A tryptophan on a strand of the antirestriction protein ArdC from Litorivivens was the landmark of this binding site, which extended over the neighbouring helices. Every structure and outcome below was computed, and none was measured at the bench.

The target sequence: MIRHFVLLKWNQTLSEEQLTTFNAAYAALPEQVTSIRNIAHGPDKQFYPGNYDYVLMLDFDNKADLDDYVASPAHAELLEKVVGPFLEGWAIAQIEI

The starting binder, a nanobody: QVQLVESGGGLVQAGGSLRLSCAASGSIDKIVRQGWYRQAPGKERELVAAIISDGSTNYADSVKGRFTISRDNAKNTVYLQMNSLKPEDTAVYYCNFKVIIRRGGLLFLGNYWGKGTPVTVSS

Backbone model:
Amino acid sequence: MIRHFVLLKWNQTLSEEQLTTFNAAYAALPEQVTSIRNIAHGPDKQFYPGNYDYVLMLDFDNKADLDDYVASPAHAELLEKVVGPFLEGWAIAQIEI
Amino acid sequence: QVQLVESGGGLVQAGGSLRLSCAASGSIDKIVRQGWYRQAPGKERELVAAIISDGSTNYADSVKGRFTISRDNAKNTVYLQMNSLKPEDTAVYYCNFKVIIRRGGLLFLGNYWGKGTPVTVSS
């Protein structure tokens, strides 16, 4: 199983409404991309300096299923219209579990 | 590979105007955000103006009412109209594109910076 991590850094302070929109968009991903086995997402707790602002974790059976997500319209919508415009930076990683 | 080319900088008298341009070359699937930043000597780079995919704009307080960001999506080009220039606007101006890149059918975020164009405003 492949665990995919996404860490996001915002370019501005987000409103409660914007965060609610982002939370809802991520929560809807498993219905749009059926290869997603597990999901966790949300604003970072800001426990330490240098933390990112938001975290997404997705599990897939294999790399091919991850690639299907990365190529998907759901992913493109997130990048272009939902979160991408508000990003200062991001990081991604994958591990085998 | 995406490359950004700025133009339109130079020397101008206070109260004058300049128009900066930044064109992207290379393969871009979509542009999600374009921005202008500036860095004066000894200072951190700061946002001047940004425009996102829906056309919404954001400006630094120090330039509101004087600077206007605009774009030409067909040319992958962003502009900064700089009016009523002041000596404190003297800086190197950088354009930034946040984009979606398609490689082998896969979509990734890309973040690209121009090399900068100097602007000097003399009194």
């Amino acid at each position: 199983m492949i665990r995919h991590f996404v860490l996001l850094k915002w370019n501005q302070t987000l409103s409660e409404e914007q965060l609610t929109t982002f939370n809802a968009a991520y929560a809807a991903l498993p219905e749009q991309v059926t290869s997603i086995r597990n999901i966790a997402h949300g604003p970072d707790k800001q426990f330490y300096p240098g933390n990112y602002d938001y975290v997404l974790m997705l599990d897939f059976d294999n790399k091919a299923d991850l690639d299907d997500y990365v190529a998907s319209p759901a992913h493109a919508e997130l990048l272009e219209k939902v979160v991408g415009p508000f990003l200062e930076g991001w990081a991604i990683a994958q591990i085998e579990i | 590979q995406v490359q950004l080319v700025e133009s339109g900088g130079g020397l101008v008298q206070a109260g004058g105007s300049l128009r900066l341009s930044c064109a992207a070359s290379g393969s871009i699937d979509k542009i999600v955000r374009q921005g202008w930043y500036r860095q004066a000597p000894g200072k951190e780079r700061e946002l001047v103006a940004a425009i996102i995919s829906d056309g919404s704009t954001n400006y630094a307080d120090s330039v509101k009412g004087r600077f206007t960001i605009s774009r030409d999506n067909a040319k992958n080009t962003v502009y900064l109209q700089m009016n009523s220039l002041k000596p404190e606007d003297t800086a190197v101006y950088y354009c930034n594109f946040k984009v979606i890149i398609r490689r082998g059918g896969l979509l990734f975020l890309g973040n690209y910076w121009g090399k900068g164009t100097p602007v000097t405003v003399s009194s």

Residues are numbered sequentially along each chain, not by an antibody scheme. In the starting model, the binder's CDR3 loop surrounded that tryptophan, Trp90, with Lys98, Leu109 and Asn111. The same loop laid Ile100 and residues 106 to 108 against the target's helical surface between Asp67 and Glu80. Lys30 and Val32 of CDR1 met target Glu80 and Gly84 respectively, and Ile52 of CDR2 rested on target Pro85.

Step 1 tried I52V+L107G+L109Y, and the binder was likely far looser than the starting design. Ile52 had touched target Pro85, Leu107 had made a backbone hydrogen bond with target Val70, and Leu109 had sat against target Leu79 and Trp90. The variant could not be placed reliably. A floppier loop or a crowded tyrosine might have been responsible, but the changes could not be separated.

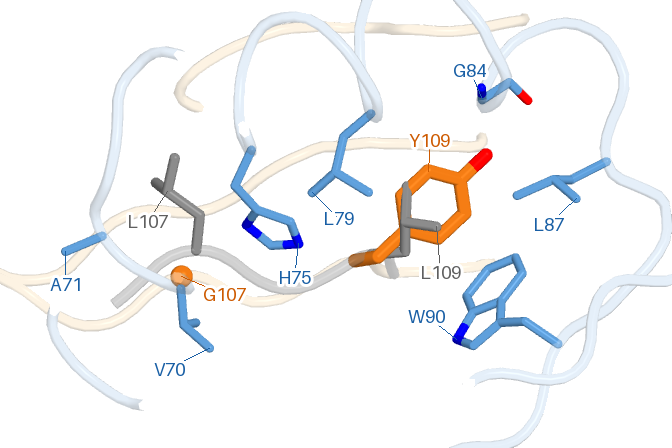
L109Y and L107G are laid onto the earlier pose near target Val70, Leu79 and Trp90, with old side chains gray, new ones orange and target residues blue. Here and below, any dashes link polar atoms that lie close in one sampled model; some don't hold up in repeat predictions, and the text doesn't count them.

In step 2, the G110Q mutant was expected to bind far less avidly than the running best, still the starting design. Binder Gly110 had only grazed target Trp90, yet glutamine left no dependable binding pose. The loop may have needed glycine's small size or its freedom to adopt unusual backbone angles.

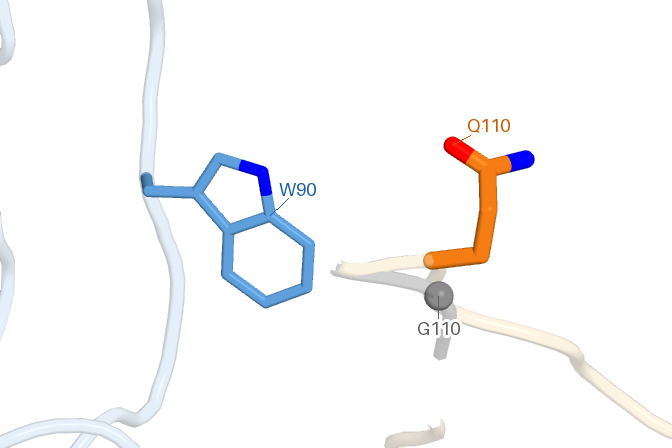
G110Q is shown beside target Trp90.

R33M+L106A+N111W, in step 3, left the predicted hold on the target looser. Binder Arg33 had been marginal, whereas Leu106 had covered target Asp67, Val70 and Ala71, and Asn111 had leaned on target Trp90. No convincing complex emerged. Alanine may have covered too little of the helix, or tryptophan may have been too bulky.

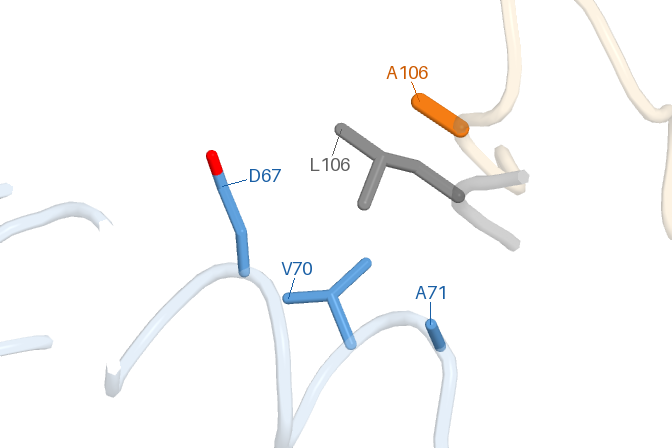
L106A is laid onto the earlier pose beside target Asp67, Val70 and Ala71.

Once G110I was in the sequence, in step 4, computed affinity was far lower. The glycine's faint contact with target Trp90 again gave way to an uncertain pose. Since a polar and a hydrophobic replacement had both failed, space or backbone shape seemed a likelier constraint than polarity.

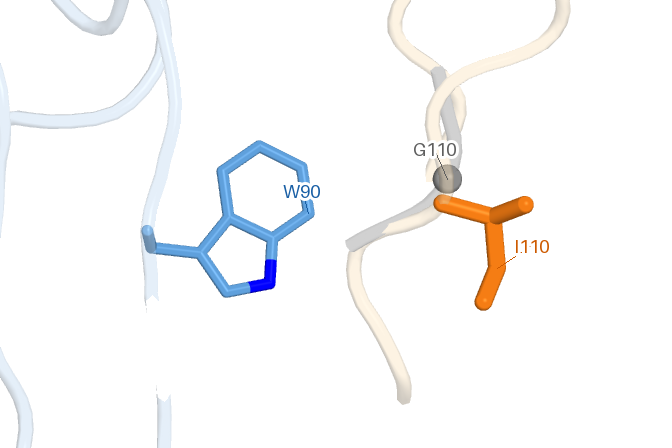
G110I is shown next to target Trp90.

For step 5, the modelled complex suggested that L107N tightened binding. Leucine had paired its backbone with target Val70 and rested against Ala76. Asparagine kept the pairing, added a hydrogen bond to the backbone of target Ala71, and bonded through its own backbone to target His75. A small polar side chain apparently suited the backbone groups available here. This design became the running best.

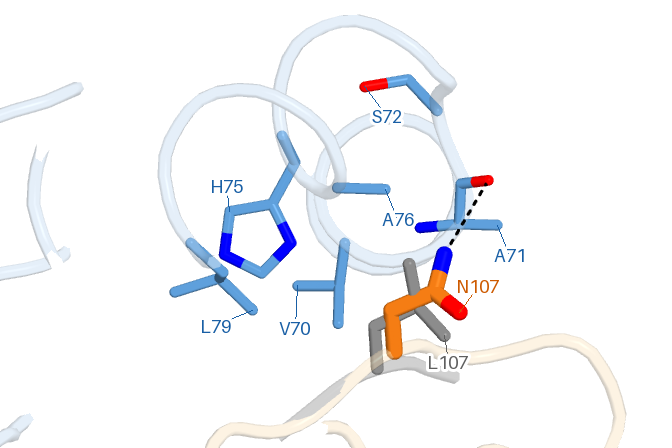
L107N is shown among target Val70, Ala71, His75 and Ala76.

In step 6, V32M+L109P pushed predicted binding upward. In the running best, Val32 had touched target Glu80, Gly84 and Pro85; methionine kept Glu80 and traded the others for Val83. Proline preserved leucine's contacts with target Leu79 and Trp90. Either methionine's reach or a stiffer CDR3 could have helped, and both changes were carried forward.

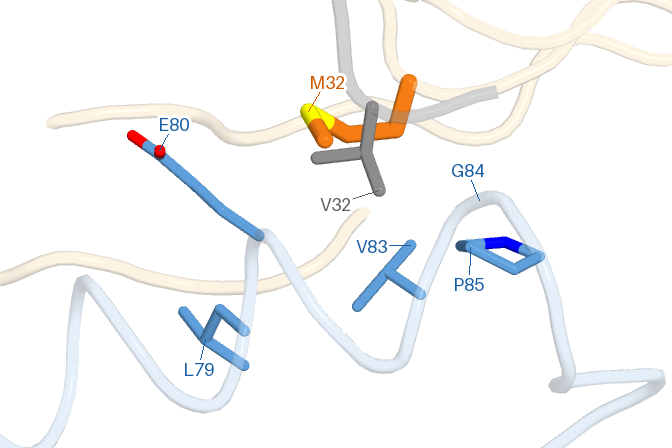
V32M is shown with target Glu80, Val83, Gly84 and Pro85.

Step 7 introduced I100M+L106F+N111Y, and the binder was likely much looser than the running best. Ile100 had lain against target Leu79 and Glu80, Leu106 against the target helix around Val70, and Asn111 against target Trp90. The variant had no trustworthy placement. Two new aromatic rings may have overfilled the interface, though neither was tested alone.

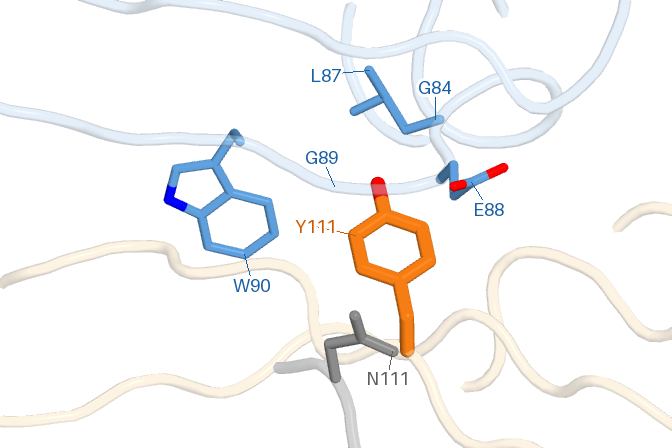
N111Y is shown near target Leu87, Glu88 and Trp90.

The R33Y+N107R+N111D mutant of step 8 was expected to bind less avidly than the running best. Binder Arg107 still bonded to the backbones of target Val70 and Ala71. However, Tyr33 only skimmed target Gly84, where arginine had packed, and Asp111 exchanged target Trp90 for a faint touch on Glu88. Binder Lys98 also came away from target Leu87 and Glu88, and binder Ile52 from target Pro85, so the loss seemed spread across the interface.

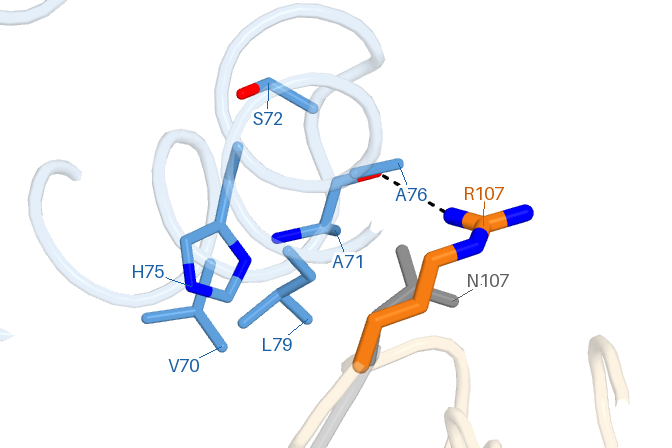
N107R is shown with target Val70, Ala71 and Ala76.

M32W+L106E+P109M, in step 9, left the modelled grip far looser. Binder Met32 had contacted target Glu80 and Val83, and binder Pro109 had contacted target Leu79 and Trp90; afterwards no pose was credible. Glutamate at binder position 106 would have put a negative charge where leucine had packed against target Asp67, a plausible penalty, although the two enlarged side chains were also suspects.

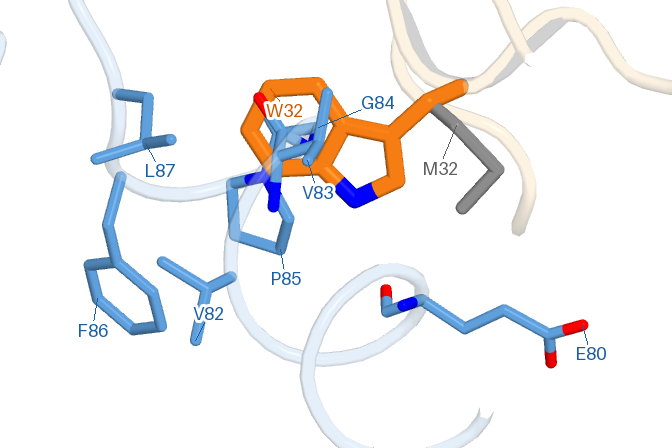
M32W is laid onto the earlier pose near target Glu80, Val83 and Pro85.

With K30R+I100L+P109L in the sequence, in step 10, predicted affinity was higher. Arg30 kept lysine's salt bridge to target Glu80 and added packing against it and target Ala76. Leu100 retained target Leu79 while shifting from Glu80 to Ala76, and the restored Leu109 met target Leu79 and Trp90 as proline had. A better fit along the helix may have outweighed the loss of contact between binder Phe108 and target Val70. All three changes entered the running best.

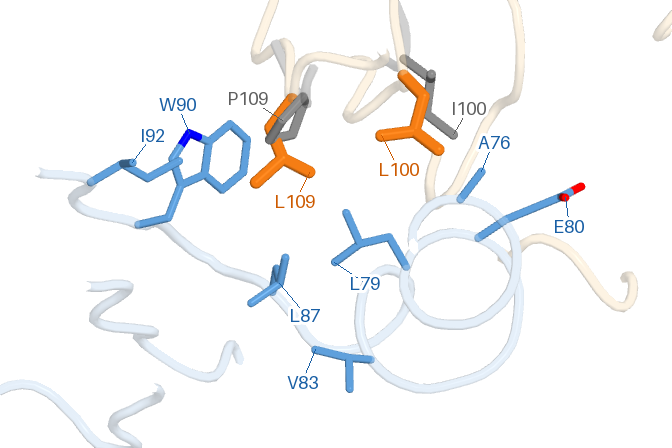
P109L and I100L are shown with target Ala76, Leu79, Glu80 and Trp90.

Step 11 tried R30N+M32I+L106Y, and the binder was likely far looser than the running best. Neutral asparagine could not replace Arg30's salt bridge to target Glu80. Binder Met32, by then against target Leu79 and Gly84, and binder Leu106, on the helix around target Val70, were altered too. With no reliable pose, the lost charge remained only one possible cause.

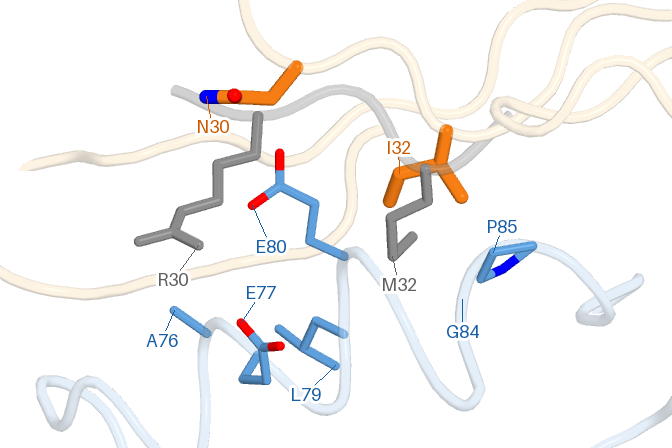
M32I and R30N are shown near target Ala76, Leu79, Glu80 and Gly84.

In step 12, the K98V+L100I mutant was predicted to bind much less avidly. Lys98 had stretched along target Leu87, Glu88 and Trp90, whereas valine, probably too short, made no lasting contact. Ile100 kept target Leu79 but lost Ala76, and binder Ser53 let go of target Glu80. New hydrogen bonds from binder Arg33 to the target backbone at Gly84 and Leu87 evidently did not compensate.

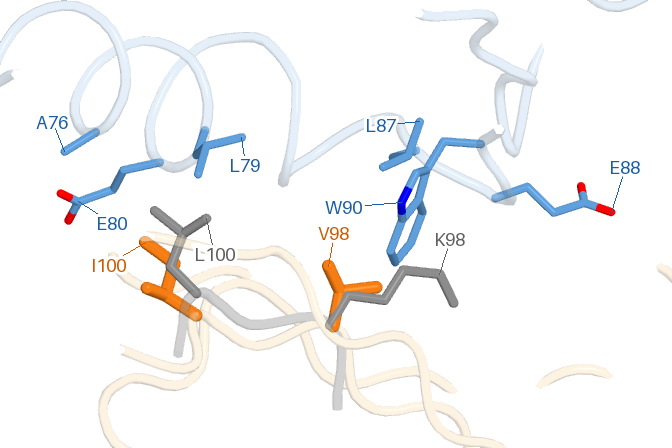
K98V and L100I are shown with target Ala76, Leu79, Leu87, Glu88 and Trp90.

R33S+R103E+G104N, in step 13, left the computed hold far looser. Arg33 had packed against target Pro85 and bonded to its backbone, while serine merely brushed target Gly84. Binder Arg30 lost its packing, though framework Tyr37 gained target Asn11 and Glu88. Binder positions 103 and 104 made no stable target contact before or after, so any effect of theirs, perhaps through charge or loop shape, would have been indirect.

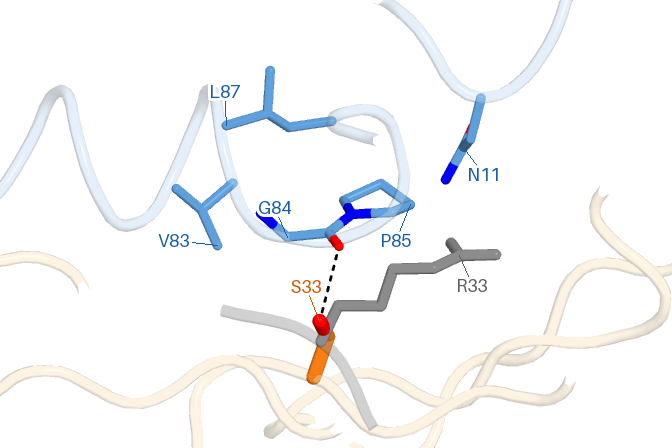
R33S is shown near target Asn11, Gly84 and Pro85.

Once M32V+R33S+N111D was in place, in step 14, modelled affinity was higher. Val32 settled on target Glu80, Gly84 and Pro85, where methionine had met Leu79 and Gly84. Ser33 gave up arginine's bond to target Pro85, and Asp111 stayed on target Trp90. Although binder Arg30 lost its packing, the framework joined in: Tyr37 met target Asn11 and Glu88, and Arg45 formed a salt bridge with target Glu88. That broader footprint may explain the gain. R33S and N111D had each appeared in a losing combination, so accompanying changes evidently mattered. This design became the running best.

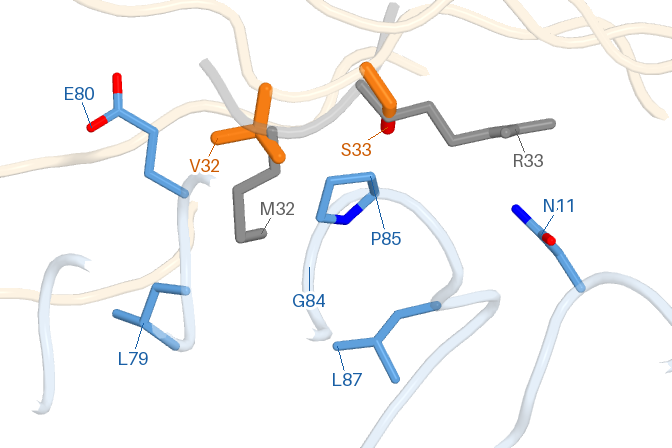
M32V and R33S are shown with target Asn11, Glu80, Gly84 and Pro85.

For step 15, the modelled complex suggested that L100I loosened binding sharply. Both isomers touched target Leu79 and Glu80, so the local contacts did not explain it. Farther along the loop, binder Asn107 lost a hydrogen bond to the backbone of target Val70 and its contact with target Ala76, while in CDR2 Asn58 gained a bond to target Gln12. Isoleucine branches closer to the backbone and may have nudged CDR3 out of place.

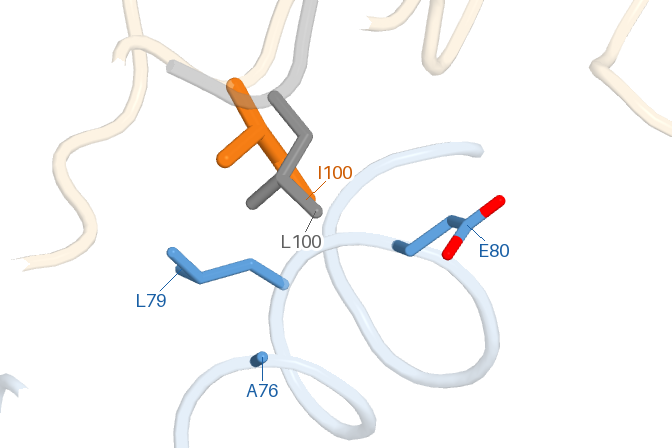
L100I is shown beside target Ala76, Leu79 and Glu80.

In step 16, I52V+F108L+L109A pushed predicted binding downward. Val52 still reached target Pro85 and Ala109 still reached target Leu79 and Trp90, but Leu108 only grazed target Val70, where phenylalanine had packed. Each change shrank a hydrophobic side chain, so the binder probably buried less surface even where its partners stayed the same.

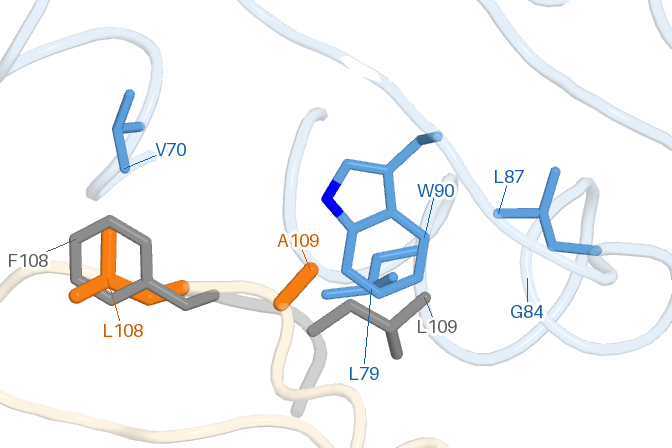
L109A and F108L are shown with target Val70, Leu79 and Trp90.

Step 17 introduced N58D+G110D, and the binder was likely looser than the running best. Binder positions 58 and 110 remained at the fringes of target Gln12 and Trp90 respectively. Binder Lys98, however, lost its hydrogen bond to the backbone of target Glu88 and its packing on Trp90. This fitted the earlier sensitivity of the glycine, although N58D could have contributed.

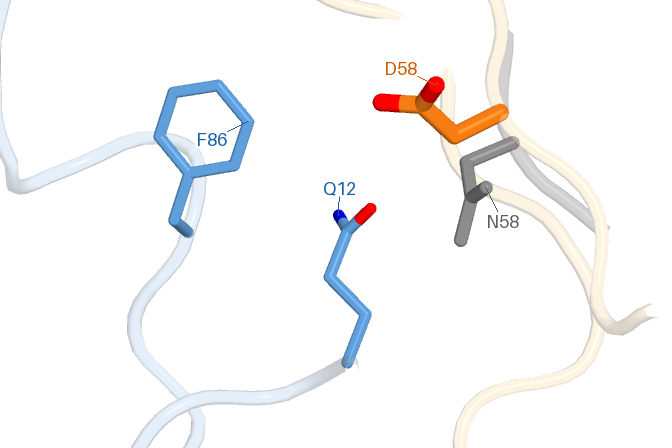
N58D is shown near target Gln12 and Phe86.

The best design overall came from step 14 and was predicted to bind far better than the start, with a confidently modelled interface. It carried K30R+R33S+I100L+L107N+N111D, with binder Val32 and Leu109 back at their starting identities.

Its sequence: QVQLVESGGGLVQAGGSLRLSCAASGSIDRIVSQGWYRQAPGKERELVAAIISDGSTNYADSVKGRFTISRDNAKNTVYLQMNSLKPEDTAVYYCNFKVLIRRGGLNFLGDYWGKGTPVTVSS

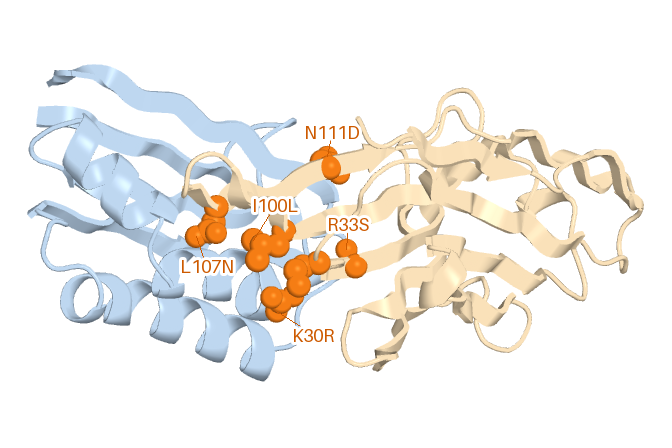
The whole final complex is shown with the target pale blue, the binder pale orange and the side chains that differ from the start as orange spheres.

Against this target, the predictions favored a CDR3 that spanned the helices and the strand. On the strand side, they favored a long Lys98 along target Leu87, Glu88 and Trp90, with Leu109 bridging target Leu79 and Trp90, though proline was tolerated in its place. On the helices, they favored leucine over isoleucine at binder position 100, hydrophobic Leu106 and Phe108 around target Val70, and Asn107 hydrogen bonding to the target backbone. Outside CDR3, the preferred design set a positive residue 30 opposite target Glu80, nonpolar Val32 and Ile52 against target Pro85, and framework Tyr37 and Arg45 against target Glu88.

Single changes supported Leu100, Asn107 and Gly110 in the binder, and the clearest things to avoid were replacing that glycine or returning to isoleucine at 100. The predictions also disfavored shortening binder Lys98, removing the charge at 30, replacing Leu106 and adding aromatic bulk at the interface, although those warnings rested only on combined changes.